The target was a SnoaL-like domain-containing protein.

Target sequence: MASLYSNPAEFKDPAFGLEAVPQTREEIAAKYQEMGEMFPDIKDEVVNVYPSGANHVVVEFVSSGSAPDGTKWSLPICTIFTVENGLITKDYTYYNNTPEE

Starting nanobody, numbered sequentially along the chain: DVQLQASGGGSVQAGGSLRLSCVASQNLNSGALMGWYRQVPGSQRERVALIYNDASLLAGSVEGRFTISRDNAKNSIYLQMNNLKPEDSAVYYCRARAYREYWGQGTQVTVSS

Structure prediction before any mutation:
């Protein structure tokens, strides 16, 4: 997963605020590993892929898994990738970040 | 940038209870992965509890005795520790993973038999 990215690459994620932040390959791998520890069955299923121009791809996917108490969850996600020289240089992700009551 | 302040440690007899608090200096949003780790001298830091949104995960050694919770309005997480044992004695650190990893300074928990 991390090897698909330039080092560093720019990320946007609603959970971390409004700004794009640089992430190294090591930081990307660590985040992925921690999510796998909390949700061992986490998976992403691609729904649609929309190429845009020479170096952008918009991907719709559904992320899903089980909470430690067995509750199933799923989250539709849209990510805009910027691809340069065969590597992802930007990963801008958008989803509903509103906590349930 | 983000500072975590842990408190609530102290000395207690075996079987007793303590409640640790960790306050973040900024709102980390509900999407931050937060938790508690503990360390005794000469050992690696060990994960005790994680919380992400409404999901929580406890280490097997503390499951049923400890509870982790979060209060987003106060930018805080808590670790309620019940039925404490001498082997729970350690420095307890709170941790947050937002876009970067942040650690608190730790709070000492000492359980006497």
């Amino acid at each position: 997963m991390a090897s698909l990215y330039s080092n560093p690459a720019e990320f946007k994620d609603p959970a971390f605020g409004l700004e794009a932040v640089p992430q190294t390959r090591e930081e990307i791998a660590a985040k992925y590993q921690e999510m796998g520890e909390m949700f061992p069955d986490i998976k992403d299923e691609v729904v649609n892929v929309y190429p845009s121009g020479a170096n952008h791809v918009v991907v719709e996917f559904v992320s899903s898994g089980s909470a430690p108490d067995g509750t199933k969850w799923s989250l539709p996600i849209c990510t805009i990738f910027t691809v340069e020289n065969g590597l992802i240089t930007k990963d801008y992700t958008y989803y509903n970040n509103t906590p349930e009551e | 940038d983000v500072q975590l302040q842990a408190s609530g440690g102290g000395s207690v007899q075996a079987g007793g209870s303590l409640r640790l608090s960790c306050v973040a200096s900024q709102n980390l949003n509900s999407g931050a992965l937060m938790g508690w780790y503990r360390q005794v001298p000469g050992s690696q830091r060990e994960r005790v509890a994680l919380i992400y949104n409404d999901a929580s995960l406890l280490a097997g050694s503390v499951e049923g005795r400890f509870t982790i919770s979060r209060d987003n309005a106060k930018n805080s997480i808590y670790l309620q520790m019940n039925n404490l044992k001498p082997e729970d004695s350690a420095v307890y650190y709170c941790r947050a993973r937002a876009y970067r990893e942040y650690w608190g300074q730790g709070t000492q928990v000492t359980v006497s038999s």

All structures and outcomes were computed, not measured.

The first mutant was N29S+S30R+G31E+Y52S. Predicted verdict: a loss against the starting design, the initial baseline. Binder N29, S30 and G31 had only grazed the target, while Y52 had rested on target M35 and F39. The mutant could not be placed reliably; losing that aromatic ring was one possible cause.

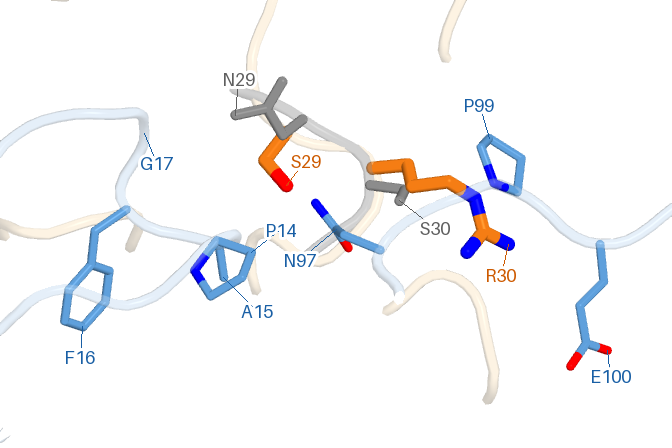
N29S and S30R near target A15, F16 and N97, with old side chains gray, new ones orange and target residues blue. Throughout, dashed lines are the polar contacts of just the one model drawn; the text counts only contacts that most of the models share.

N29Q+R95N yielded a binder predicted to grip less firmly than the baseline. Binder N29 had been peripheral, but R95 had formed a salt bridge with target E34, which a neutral asparagine could not replace. No dependable pose emerged to check that explanation.

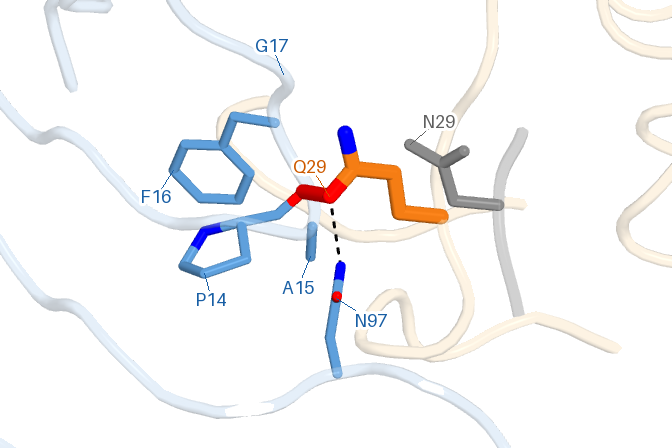
N29Q beside target A15, F16 and N97.

Carrying Y52L+R95T+A98Y, the binder was impaired in predicted binding. The mutations removed the ring on target M35 and F39 and a charge paired with target E34, and enlarged an alanine lying against target F16. Any of these could have left the pose unresolved.

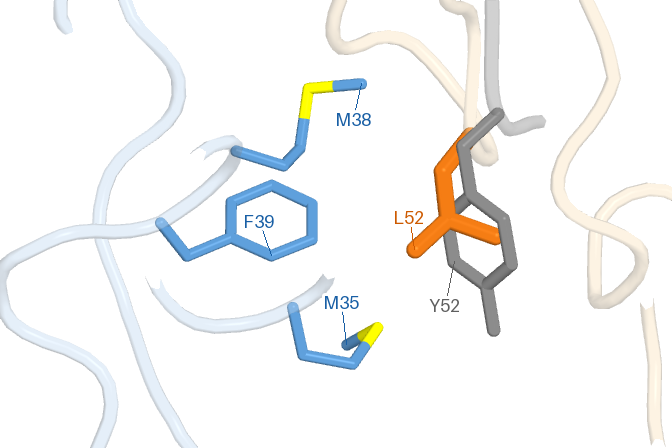
Y52L with target M35, M38 and F39.

Introducing L28P+Y52E+A55M gave looser modelled binding. Binder L28 had hardly reached target A15, whereas Y52 and A55 had both leaned on target F39. A carboxylate probably suited that hydrophobic patch poorly, though the new contacts were uncertain.

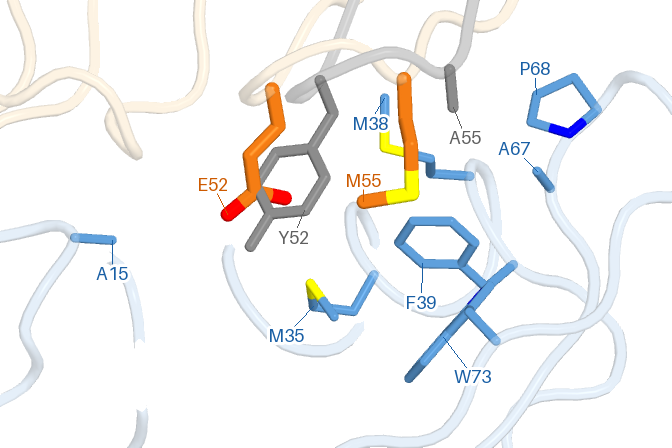
Y52E and A55M near target M35, M38, F39 and P68.

The computed affinity of G31D+L33A came out behind the baseline. Binder G31 had skimmed target A15 and F16, and L33 had lain against target E34. With no trustworthy pose, lost packing at binder position 33 was only a plausible explanation.

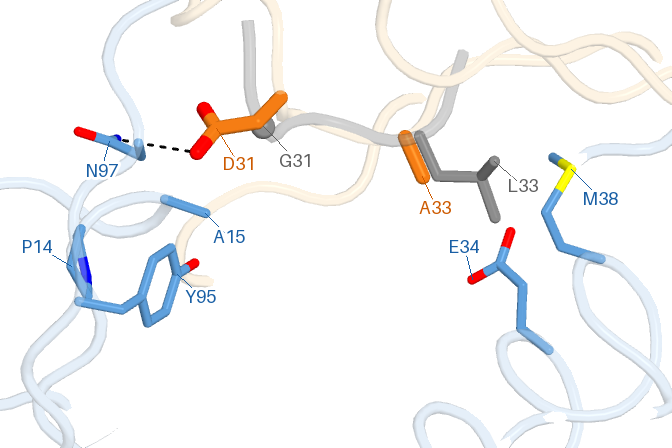
G31D and L33A near target A15, E34, M38 and N97.

Put simply, S56T+R97L was predicted to make the binder stick less tightly. Binder S56 had brushed target P68, and binder R97 had made only glancing contacts, including with target E27 and E34. These did not explain the loss, and the mutant's placement was unclear.

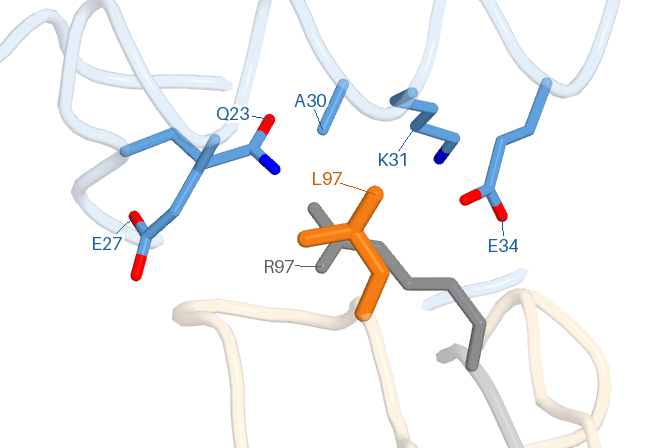
R97L among target E27, A30, K31 and E34.

For L33F+S56T, the predicted verdict was a gain, and it became the baseline. Binder F33 kept the leucine's contact with target E34 and extended to M35 and M38, while binder T56 stayed marginal. Broader hydrophobic coverage seemed the likelier cause, although neither mutation was tested alone. Elsewhere, binder S30 gained a hydrogen bond to target N97, A55 reached target M38, and L57 left target P68.

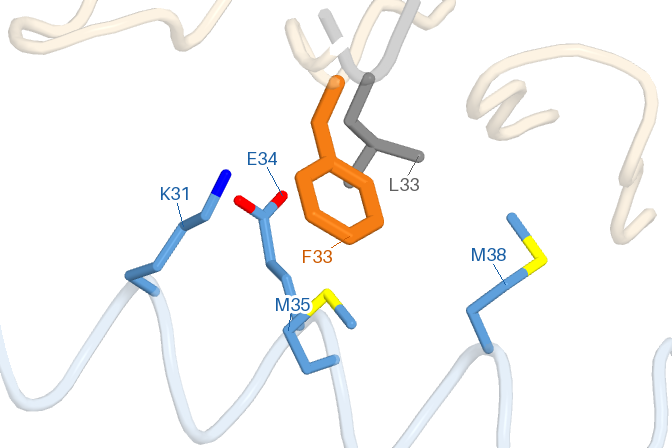
L33F with target K31, E34, M35 and M38.

G31T+R97Y+Y99R yielded a binder expected to grip far less firmly. In the new baseline, binder R97 had formed a salt bridge with target E34, and Y99 had covered target F16 and V21 while its backbone hydrogen-bonded to target Q23. Disturbing both sites may explain why no convincing complex emerged.

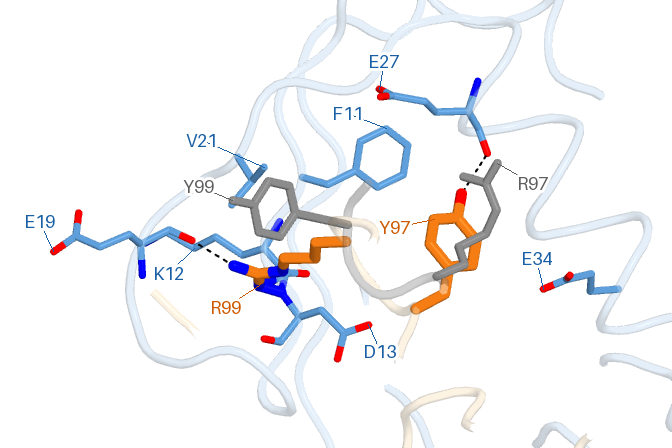
Y99R and R97Y near target F11, V21, E27 and E34.

With Y52W+Y99N, predicted binding was impaired. Binder W52 still met target M35 and F39. Binder N99 retained target V21 and the backbone bond to Q23 but no longer covered F16, suggesting that a ring mattered there. The bond from binder S30 to target N97 also disappeared.

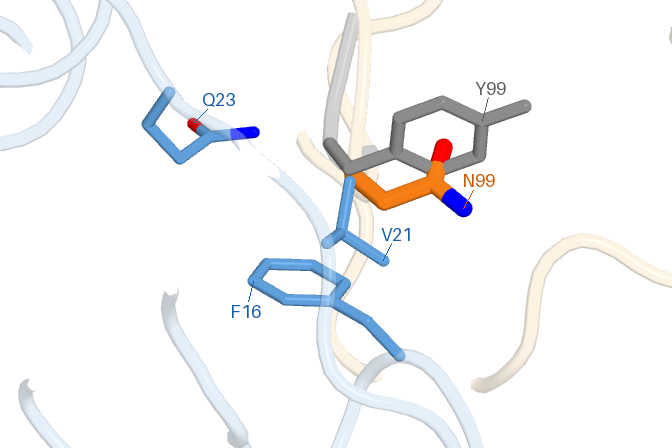
Y99N with target F16, V21 and Q23.

When L50M+Y99F was introduced, modelled binding held about steady, and the baseline was kept. Binder M50 sat on target M38 as leucine had. Binder F99 preserved the tyrosine's contacts and added packing against target F11 and Q23, so the hydroxyl appeared dispensable in this background.

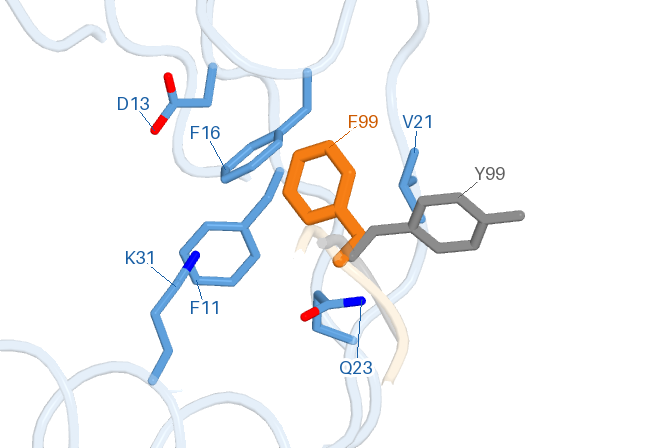
Y99F among target F11, F16, V21 and Q23.

The predicted affinity of L57F came out far behind the baseline. Binder L57 had nestled against target M38, and this mutation alone left no credible pose. The larger, rigid ring probably did not fit where the leucine had.

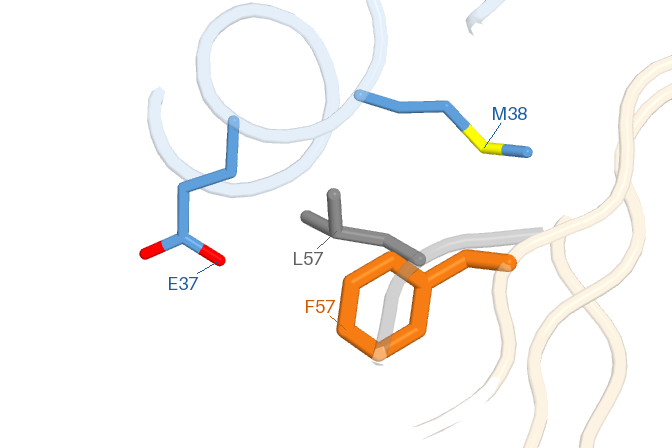
L57F beside target E37 and M38.

G31R+T56F+R97L made the binder stick more tightly in the prediction, and all three mutations were carried forward. Binder R31 reached target Y95 and hydrogen-bonded to N97, where glycine had offered little. Binder L97 traded the salt bridge for packing along target A30, K31 and E34, while binder F56 remained marginal. Framework R47 picked up a salt bridge to target E34, perhaps compensating. R97L had earlier been part of a losing mutant, so its value may have depended on its neighbours.

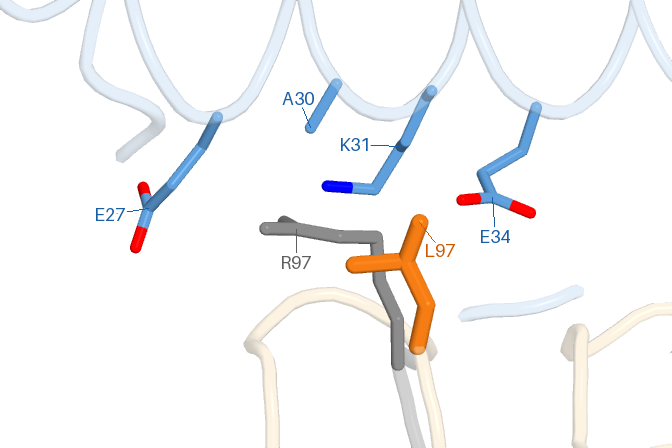
R97L with target E27, A30, K31 and E34.

F33M drew a predicted verdict of a large loss. Binder F33 had pressed against target E34 and M35, and the methionine mutant found no settled position. Hydrophobicity alone seemed insufficient here; the flat ring's shape probably mattered.

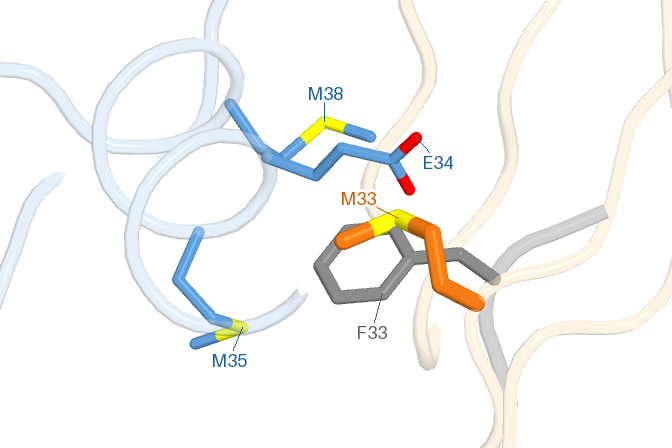
F33M beside target E34, M35 and M38.

N53R yielded a binder predicted to grip about as firmly as the baseline, and it was not adopted. Binder N53 had lacked a steady partner, whereas arginine hydrogen-bonded to target N97 and the T98 backbone. Binder N29 lost its own bond to target N97 and binder R31 left target Y95, possibly cancelling the benefit.

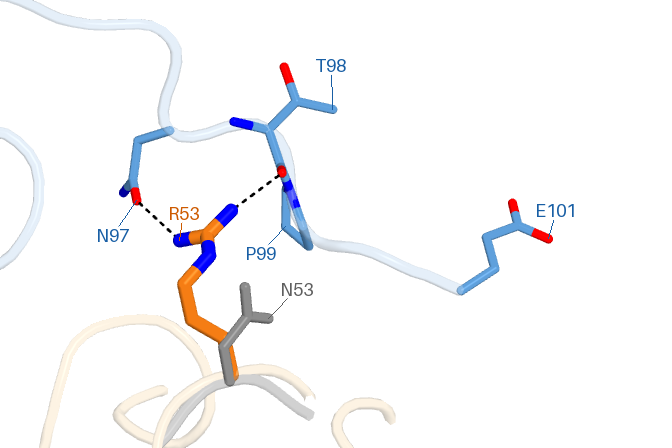
N53R near target N97, T98, P99 and E101.

Carrying R100H, the binder improved in predicted binding and became the baseline. A salt bridge to target E27 gave way to a hydrogen bond. The gain may have come through the neighbours: binder A98 settled on target F16, and Y99 added packing on target Q23 and a bond to the target D13 backbone, although other hydrogen bonds were lost.

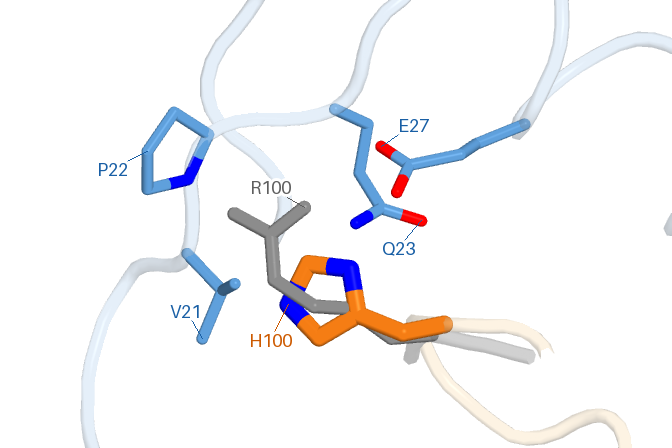
R100H with target V21, P22, Q23 and E27.

Introducing N29Q+A32Y+F33Y+L97I gave far looser computed binding. Binder N29 and A32 had rested on target A15 and F16 respectively, and F33 and L97 on the target helix around E34. Added bulk, a buried hydroxyl or altered branching could each have spoiled the fit, but the pose was too uncertain to tell.

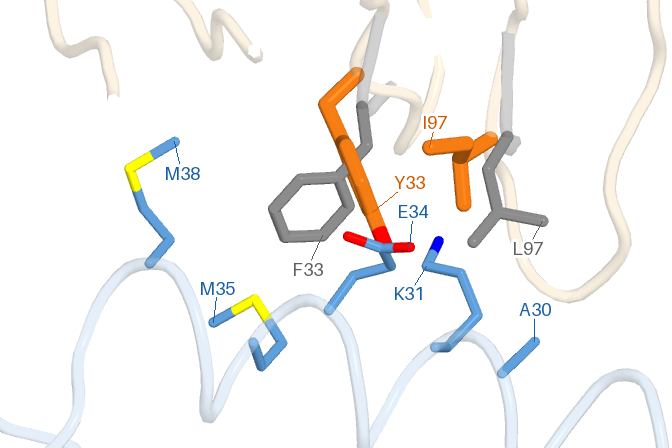
F33Y and L97I, laid onto the earlier design's pose, with target A30, K31, E34, M35 and M38.

The modelled affinity of I51F came out behind the baseline. Both the old and the new side chain only grazed target M38, so the contacts did not explain the loss.

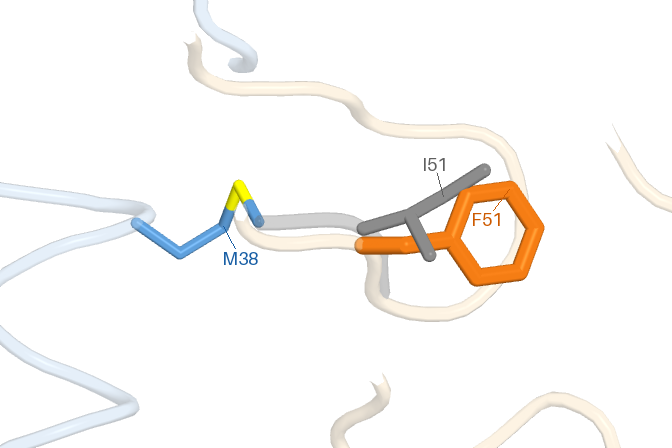
I51F near target M38.

Put simply, N29G+R31G+N53R+A98G was predicted to make the binder stick more tightly, and it became the baseline. The glycines gave up packing on target A15, Y95 and F16. In exchange, binder S30 hydrogen-bonded to the target A15 backbone, S30 and R53 both bonded to target N97, and the binder G31 backbone bonded to target K31. Since N53R alone had been neutral, the glycines may have helped by letting the loop settle closer.

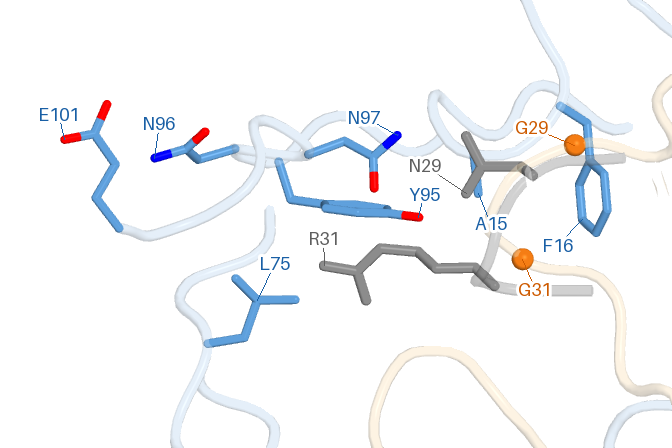
R31G and N29G near target A15, F16, Y95 and N97.

For G29L+A32F+A55F+H100Y, the predicted verdict was a loss. Every larger side chain added packing: L29 on target A15 and F16, F32 on target F16, F55 on target A67, and Y100 on target V21 and E27. However, binder S30 lost its hydrogen bonds, as did position 100, suggesting that extra hydrophobic contact did not repay those polar interactions.

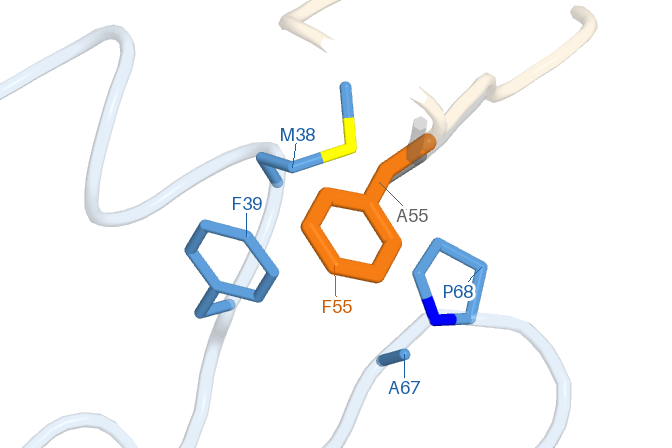
A55F among target M38, F39, A67 and P68.

The best design overall carried N29G+L33F+N53R+S56F+R97L+A98G+R100H. It had a confidently modelled interface and was predicted to bind far better than the start.

Final sequence: DVQLQASGGGSVQAGGSLRLSCVASQNLGSGAFMGWYRQVPGSQRERVALIYRDAFLLAGSVEGRFTISRDNAKNSIYLQMNNLKPEDSAVYYCRALGYHEYWGQGTQVTVSS

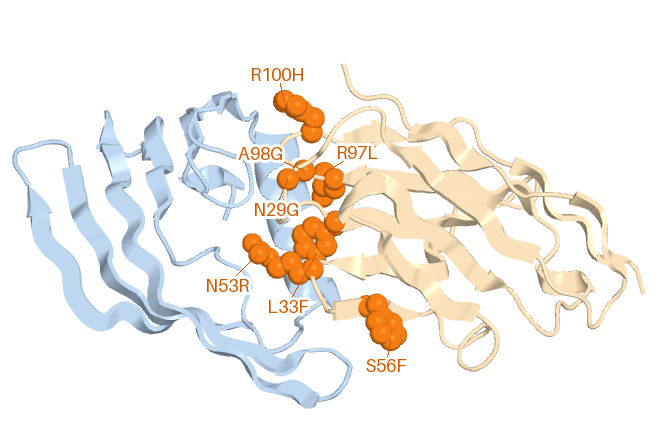
The final complex, with the target pale blue, the binder pale orange and side chains that differ from the start as orange spheres.

The predictions favored a closely fitted hydrophobic surface over target M35, M38 and F39, built from binder F33, Y52, L50, A55 and L57. Beside it, they favored binder R47 and R95 pairing with target E34, R47 also with target E37, and L97 lying along the same helix. Binder position 99 suited an aromatic ring, tyrosine or phenylalanine, over target F16 and V21, and position 100 did better with histidine than arginine opposite target E27. Near target A15 and N97, the preferred combination was binder glycines at 29 and 31 with hydrogen bonds from S30 and R53.

The clearest changes to avoid were F33M, L57F and, less severely, I51F, each of which weakened predicted binding alone. With less certainty, the combined mutants argued against replacing binder Y52 or R95, removing the ring at 99, or adding bulk at 32 and around the S30 hydrogen bonds.